# A minibinder against an actinomycete sigma-70 factor

The target is an RNA polymerase sigma-70 factor from Actinomycetes, possibly one domain of it. Sigma factors direct bacterial RNA polymerase to promoters.

Target sequence: MLRDVLGFHATEVAGMLGTSVDSVKSALKRARAGLRQAAYEAPAAGSPEEDALVAKFVRAWESADVDGLVALLTDDVFVSMPPMPFEYRGRDVVARFCACLFQAGRRFDLVPARANGQPAFGAYLRDPSGVRHGTGLYVLTLTADRIAAMTRFDDSVLPAFGLPPSLPATSSSGP

Starting binder, 63 residues: SEESERLIRFLIYFFRSNFLPRLFDRDDGLKDARKMFRQLAPDASEEELEEFMEQIEEIYDEQ

Predicted structure:
């Protein structure tokens, strides 16, 4: 069976920049409510526990280390892309999602932000000239020392979080 | 069908927003789009894949 897709006009939701932060907050509240595990406290914002987990996530993501990413996930982790109605649940499905993003040598640089008190990142895809273009904002929902959800918003929300549409080309040889 | 149209619309959105196809080579982009479709919609029909691919080609043909 095909995965269900409900028609939703993303332009209407994404085009309301004055409410973009509120829409993000609402989506993130739904993501936490959707966790199947017992309620756990996320590490405190800016705590050593949060910083350690975030550092591992950023390192794995920027190097396209899918195994490293999977090691950070809860068993019942999911990825969602509001306002689209799809969720990809489970470590294996999330690994496939991430591998899809990194295919053909694609690499994303992450620029940190904060959304709804949660760790967030603008994800920037390198083009052939080396300029890095914003593709979206990823927000992590943490439980204890693991990642329980990744919520991805398209690039239209980046300005509301102080993130630029693109980054200048780098001259580094990379990791 | 209506389900097919919703699936294809979602996959086009996913491709455009995450892969930024107009910044890359057309032939590589088409290969990436087909691979993405198979990874994210493994149960979709060949007819749905080809309809998706037709719309992806339009991305590169736009003025």
């Amino acid at each position: 069976m095909l995965r269900d897709v409900l028609g939703f006009h993303a332009t209407e939701v994404a085009g309301m920049l004055g409410t973009s932060v509120d829409s993000v907050k609402s989506a993130l509240k739904r993501a936490r409510a959707g966790l199947r595990q017992a309620a756990y406290e996320a590490p405190a914002a800016g705590s050593p526990e949060e910083d350690a987990l975030v550092a591992k996530f950023v390192r794995a993501w920027e190097s396209a280390d899918v195994d490293g990413l999977v090691a950070l996930l809860t068993d019942d982790v999911f990825v969602s892309m509001p306002p689209m109605p799809f969720e990809y649940r489970g470590r294996d499905v999330v690994a496939r999602f991430c591998a899809c993003l990194f295919q053909a040598g694609r690499r994303f640089d992450l620029v940190p932000a904060r959304a709804n008190g949660q760790p967030a990142f603008g994800a920037y895809l390198r083009d052939p000239s080396g300029v890095r273009h914003g593709t979206g904002l990823y927000v992590l929902t943490l439980t204890a020392d693991r990642i329980a959800a990744m919520t991805r918003f398209d690039d239209s929300v980046l300005p509301a979080f102080g993130l630029p549409p693109s980054l200048p080309a780098t001259s580094s040889s990379g990791p | 069908s209506e389900e097919s149209e919703r699936l294809i619309r979602f996959l086009i959105y996913f491709f455009r927003s995450n892969f930024l196809p107009r910044l890359f080579d057309r032939d590589d982009g088409l290969k990436d789009a087909r691979k993405m479709f198979r990874q994210l919609a493994p149960d979709a029909s060949e007819e749905e894949l080809e309809e998706f691919m037709e719309q992806i080609e339009e991305i590169y043909d736009e003025q």

The site on the target combines a nonpolar patch (Met81, Met84, Phe86, Tyr88), a helix running through Phe97, Cys100, Leu101 and Gln103, and a strand-and-loop surface bearing Leu125, His133, Thr135 and Arg152. The binder covers these with its first helix, a loop and its second helix. Every structure and binding effect described here is a computational prediction, not a measurement.

Each round makes a change to the working design, the best so far, and is compared with it.

## Round 1: Ser4→Ala

Ser4→Ala leaves predicted binding about the same. This position, early in the binder's first helix, makes no lasting contact with the target as either residue, so losing the hydroxyl probably matters little. Ser4 stays.

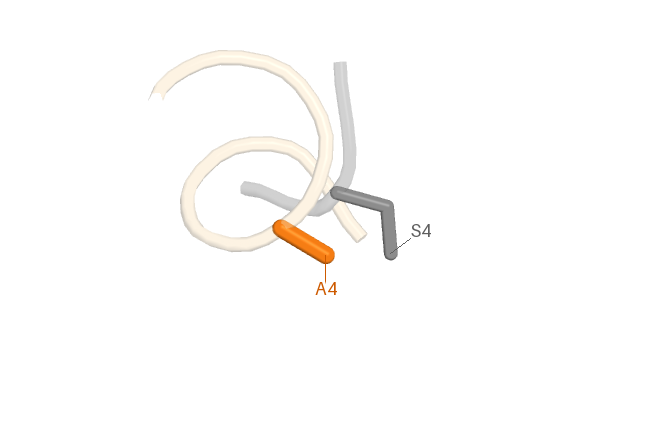
Ser4→Ala with the old binder overlaid on the new pose, the old side chain gray and the new orange; target residues, blue in these views, are too distant to appear. In every panel, a dashed line is a polar contact in that particular model; the text goes by what most predictions agree on, which may be fewer bonds.

## Round 2: Phe19→Arg

Phe19→Arg is predicted to weaken binding. At the end of the first helix, the phenyl ring lies against the target's Cys100, Gln103 and Arg106. Arginine instead forms a salt bridge with target Asp155, while the binder moves and its Tyr13 loses hydrogen bonds to target Arg152 and Asp154. The ion pair apparently cannot repay these losses, and Phe19 is retained.

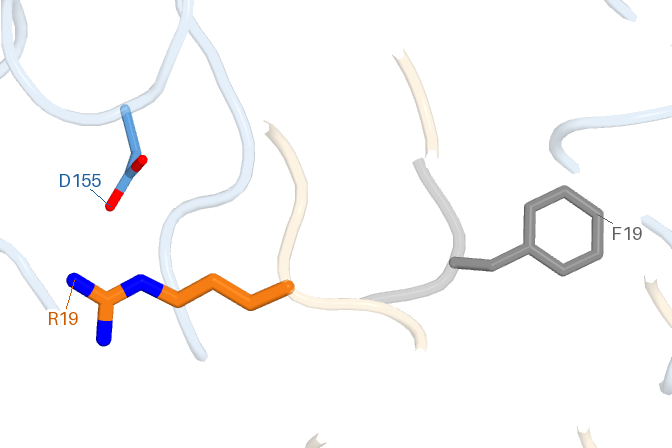
Phe19→Arg beside target Asp155, with the old binder overlaid on the new pose.

## Round 3: Leu20→Ile

Computed binding is essentially unchanged by Leu20→Ile. In the binder's loop, leucine rests on the target's Leu125, His133 and Thr135, and isoleucine reaches only the latter two. A similarly sized nonpolar group seems sufficient, but with no advantage the change is not adopted.

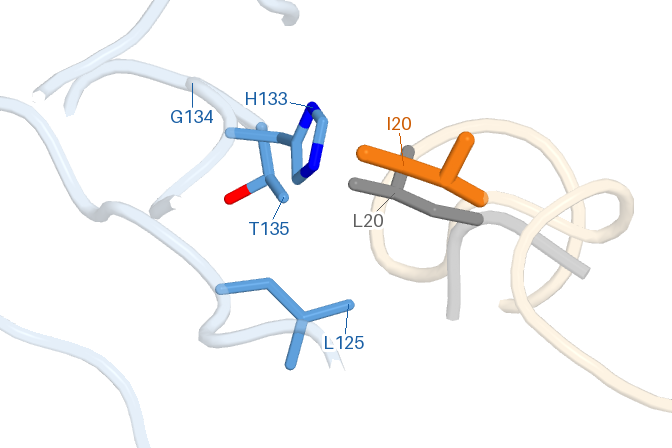
Leu20→Ile with target Leu125, His133 and Thr135.

## Round 4: Leu20→Gly

With Leu20→Gly, computed binding goes down. Glycine keeps none of leucine's steady contacts, and the binder settles into a different position. Taken with isoleucine, this suggests that the loop needs nonpolar bulk here, although glycine's flexibility may also contribute. Leu20 remains.

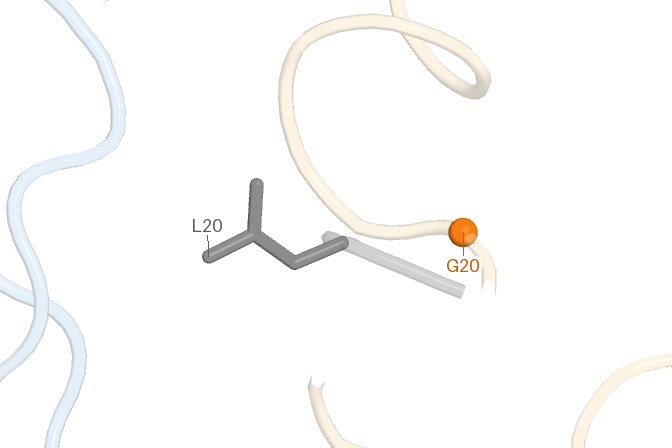
Leu20→Gly with the old binder overlaid on the new pose and no target residue near enough to draw.

## Round 5: Asn18→Lys

Predicted binding is much weaker with Asn18→Lys. The first-helix asparagine touches target Leu101 and hydrogen-bonds to target Arg152. Lysine does neither, only grazing target Thr135 and Asp155 as the binder is displaced. A positive charge beside the arginine is a likely source of repulsion, and the change is discarded.

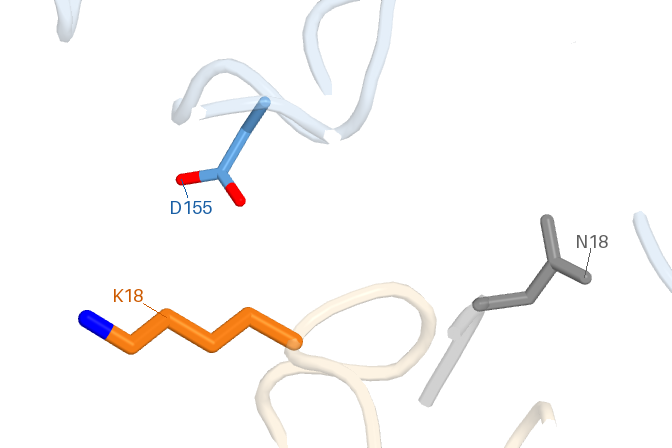
Asn18→Lys near target Asp155, with the old binder overlaid on the new pose.

## Round 6: Leu7→Ile

Leu7→Ile is computed to be strongly unfavorable. Leu7, in the first helix, has no persistent target contact, and the variant yields no reliable model of the complex, so contacts cannot explain the result. Isoleucine branches close to the backbone and might disturb the helix or its packing. Leucine is kept.

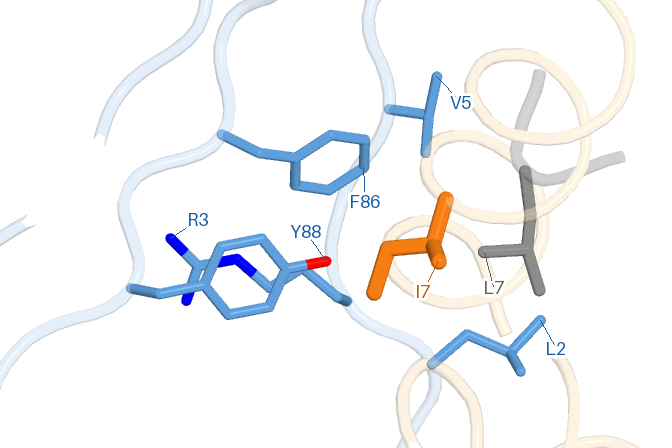
Leu7→Ile with the variant overlaid on the earlier pose, near target Val5, Phe86 and Tyr88.

## Round 7: Leu40→Phe

Leu40→Phe makes no appreciable difference to predicted binding. From the second helix, leucine meets the target's Tyr88 and Cys100, whereas phenylalanine holds only the cysteine. The ring seems to be accommodated without adding useful packing, so Leu40 stays.

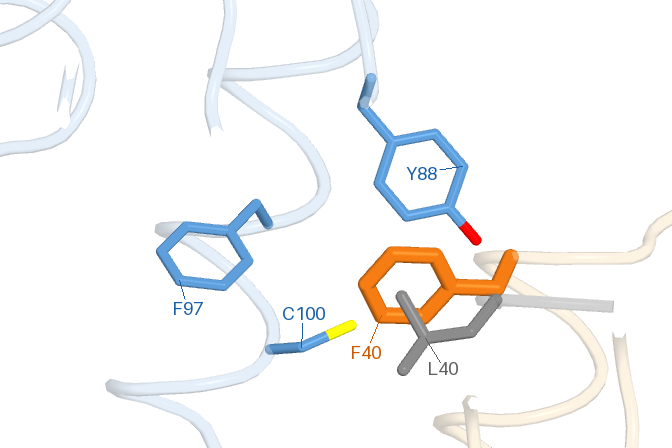
Leu40→Phe with target Tyr88, Phe97 and Cys100.

## Round 8: Ser17→Gln

Ser17→Gln is predicted to strengthen binding. Both residues hydrogen-bond from the first helix to target Arg152. Elsewhere, binder Tyr13 loses its bond to target Asp154 and binder Leu40 its contact with target Tyr88, so the contacts offer no clear explanation. Glutamine's longer reach or greater helix preference may help. Gln17 enters the working design.

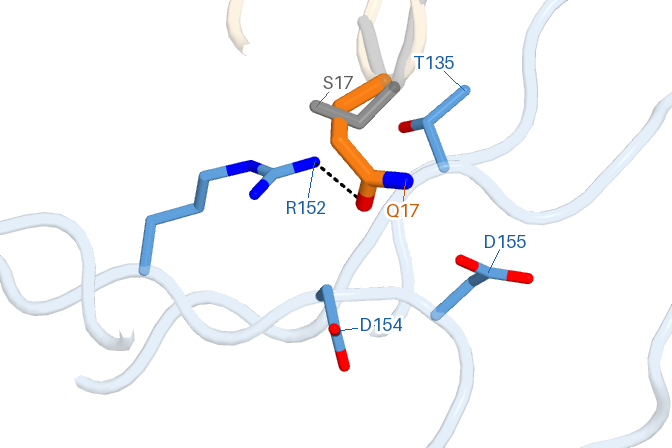
Ser17→Gln with target Thr135, Arg152, Asp154 and Asp155.

## Round 9: Phe10→Trp

Predicted binding is weaker after Phe10→Trp. In the current model, this first-helix phenylalanine nestles among the target's Leu6, Met81, Met84, Phe86 and Phe97. Tryptophan adds target Tyr88 but gives up Leu6 and Phe97, and binder Tyr13 loses its hydrogen bond to target Arg152. The larger ring probably fits the patch less well, and it is not kept.

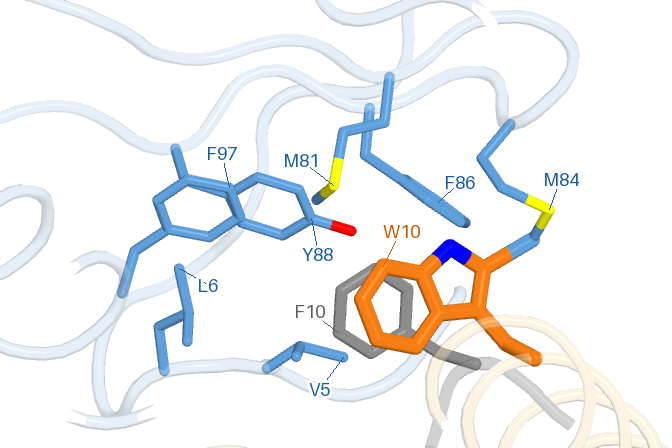
Phe10→Trp among target Leu6, Met81, Met84, Phe86, Tyr88 and Phe97.

## Round 10: Lys35→Trp

Computed binding goes down sharply with Lys35→Trp. On the second helix, lysine leans against target Gln103, and tryptophan extends this contact to Ala99 and Cys100. Binder Leu40, however, loses touch with target Phe97. The bulky ring may unseat the helix, or the lysine's charge may be missed; the contacts do not settle which. Lys35 is retained.

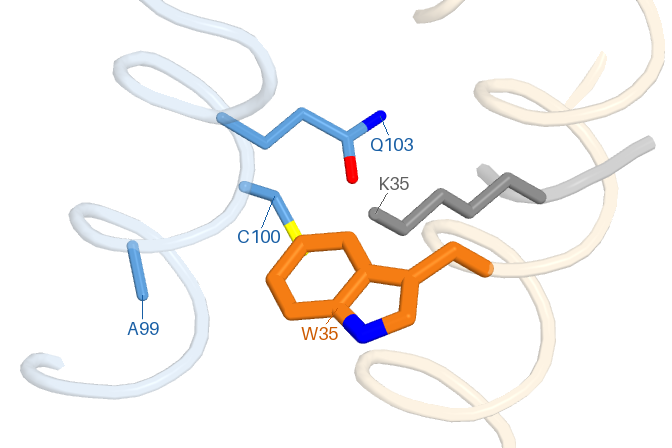
Lys35→Trp against target Ala99, Cys100 and Gln103.

## Round 11: Leu7→Ala

Leu7→Ala is predicted to diminish binding. Leucine now just brushes target Val5, and alanine just brushes target Phe86, which explains little. Since alanine favors helices, helix preference alone cannot account for both this result and isoleucine's. Leucine's shape may instead support the binder's own packing, and it stays.

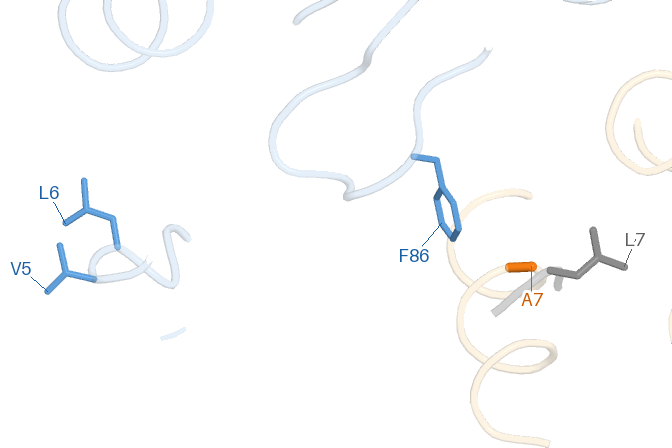
Leu7→Ala near target Val5, Leu6 and Phe86.

## Round 12: Arg6→Lys

Arg6→Lys is computed to be unfavorable. In the working design, this first-helix arginine forms a salt bridge with target Glu12. Lysine has the same charge but finds no stable partner on the target, perhaps because it is shorter and lacks the broad guanidinium group. The change is set aside.

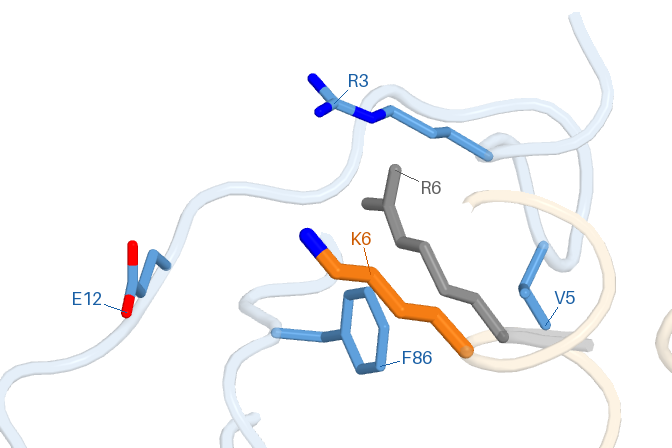
Arg6→Lys with target Arg3, Val5, Glu12 and Phe86.

## Round 13: Phe14→Val

Phe14→Val is predicted to weaken binding greatly. Phenylalanine projects from the first helix onto the target's Met81, Phe97 and Leu101. Valine only skims Met81 and Phe97, and probably leaves this hydrophobic hollow underfilled. Phe14 remains.

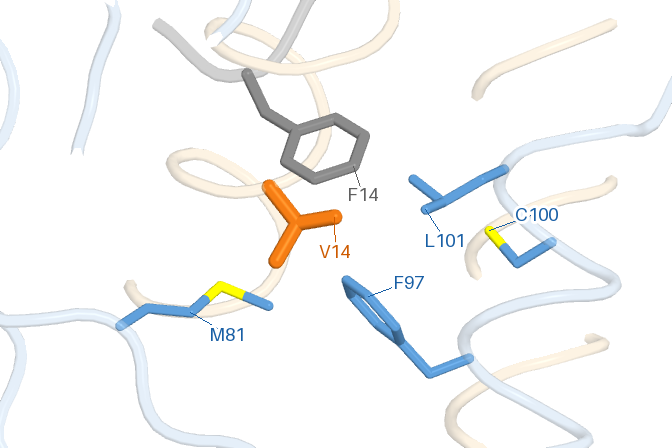
Phe14→Val facing target Met81, Phe97, Cys100 and Leu101.

## Round 14: Arg6→His

Predicted binding holds about level with Arg6→His. The salt bridge to target Glu12 disappears, but the histidine ring lies against target Phe8. The bridge therefore seems replaceable: histidine offers another contact, whereas lysine offers none. With no gain, Arg6 stays.

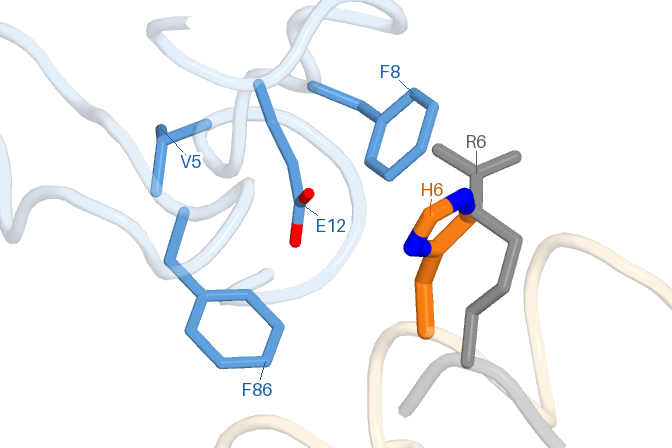
Arg6→His with target Val5, Phe8, Glu12 and Phe86.

## Round 15: Phe10→Ser

Computed binding goes down with Phe10→Ser. Of the target's nonpolar residues around the ring, the small, polar serine reaches only Phe86. With tryptophan also predicted to be unfavorable, the patch appears suited to a hydrophobic group of about phenylalanine's size, and Phe10 is kept.

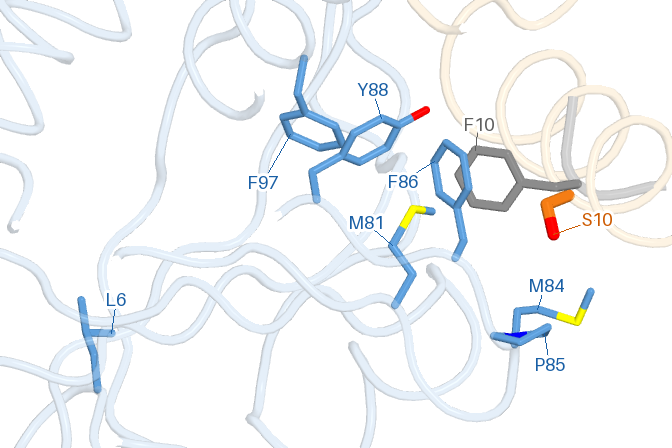
Phe10→Ser among target Leu6, Met81, Met84, Phe86, Tyr88 and Phe97.

## Round 16: Phe24→Lys

Phe24→Lys is predicted to diminish binding. This loop phenylalanine covers the target's Leu125, Asp127 and Pro128. Lysine makes no lasting contact, even with the aspartate. The binder repositions, and its Leu20 parts from target Leu125 and Thr135, suggesting that the ring helps seat the whole loop. The change is dropped.

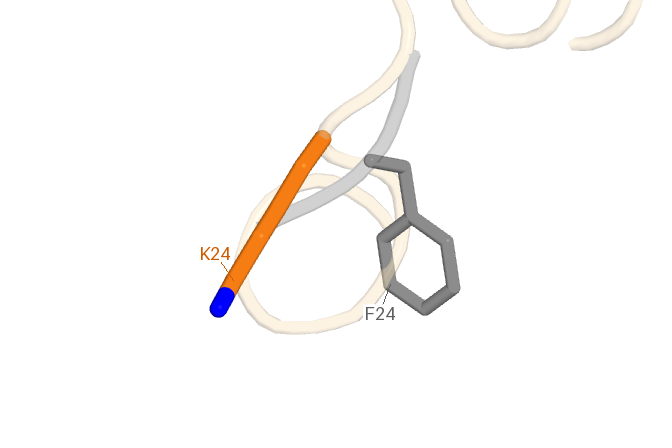
Phe24→Lys with the old binder overlaid on the new pose and no target residue within drawing range.

## Round 17: Asn18→Glu

With Asn18→Glu, predicted binding is stronger. In the working design, asparagine contacts only target Leu101. Glutamate preserves that contact, accepts a hydrogen bond from target Tyr138 and forms a salt bridge with target Arg152. Binder Phe10 and Asp32 also gain contacts with target Tyr88 and Ala104, respectively. The opposite outcomes for glutamate and lysine point to charge complementarity with the arginine. Glu18 joins Gln17 in the working design.

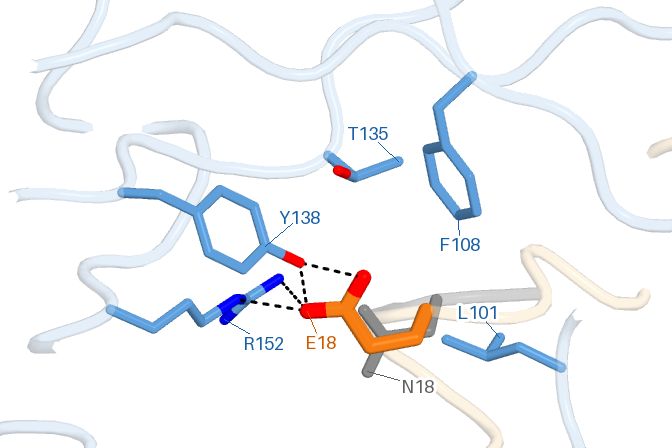
Asn18→Glu with target Leu101, Tyr138 and Arg152.

## Round 18: Gln39→Met

Gln39→Met has little effect on computed binding. The second-helix glutamine touches target Cys100 and hydrogen-bonds to target Gln103. Methionine lies along the target's Ala99, Cys100 and Gln103, with a backbone hydrogen bond to Arg96. Broader packing seems to offset the lost side-chain bond, and Gln39 stays.

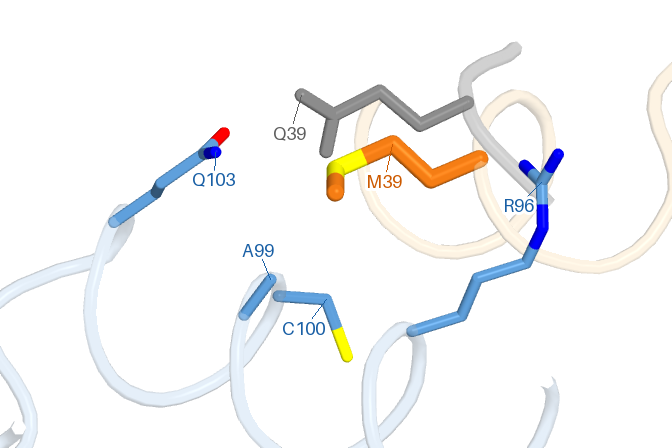
Gln39→Met along target Arg96, Ala99, Cys100 and Gln103.

## Round 19: Phe14→Leu

Predicted binding is much the same after Phe14→Leu. Phenylalanine now rests on the target's Phe97 and Leu101, and leucine on Met81 and Phe97, with nearby binder residues adjusting their contacts. Leucine reaches farther than valine, so adequate nonpolar bulk appears to matter more than aromaticity. The working design keeps Phe14.

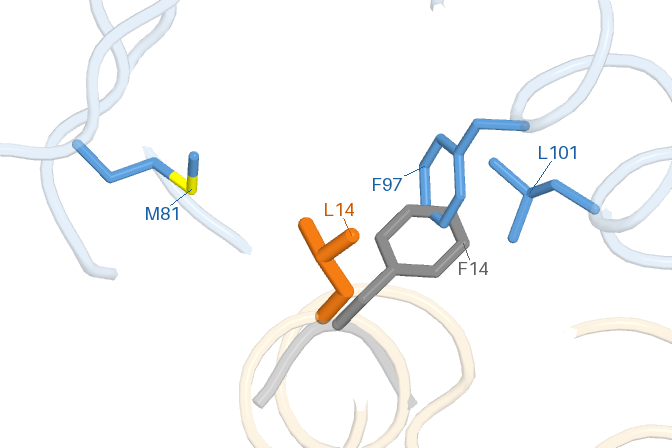
Phe14→Leu with target Met81, Phe97 and Leu101.

## The final design: Ser17→Gln/Asn18→Glu

The best design overall carries Ser17→Gln/Asn18→Glu. Its predicted binding is much stronger than that of the starting binder, and its interface is modelled with confidence. In this model, Gln17 lies against target Arg152 without its earlier hydrogen bond, while binder Tyr13 and Glu18 make the polar contacts to that arginine.

Final sequence: SEESERLIRFLIYFFRQEFLPRLFDRDDGLKDARKMFRQLAPDASEEELEEFMEQIEEIYDEQ

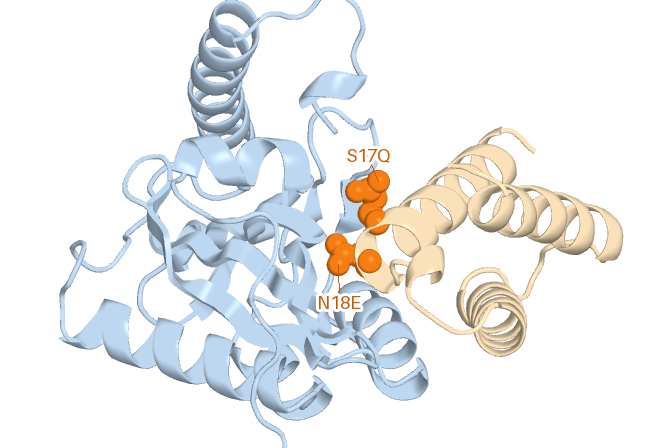
The final complex, with the target pale blue, the binder pale orange and the side chains of Gln17 and Glu18 as orange spheres.

## What this target wants from a binder

The predictions favor well-fitted hydrophobic side chains on the first helix: phenylalanine at binder position 10 for the target's Met81 and Phe86 patch, phenylalanine or leucine at 14 against target Phe97, and phenylalanine at 19 near target Arg106. In the loop, they favor leucine or isoleucine at 20 and phenylalanine at 24, covering the surface around target Leu125.

Both predicted gains come beside target Arg152, from glutamine at binder position 17 and glutamate at 18, whose carboxylate also engages target Tyr138. The second helix lies across target Cys100 and tolerates methionine at 39 or phenylalanine at 40 without computed benefit. Arginine or histidine serves at position 6, and leucine is preferred at 7 despite making little contact.

The computed outcomes argue against positive charge at binder positions 18, 19 and 24, lysine at 6, small residues at 10, 14 and 20, and tryptophan at 10 or 35.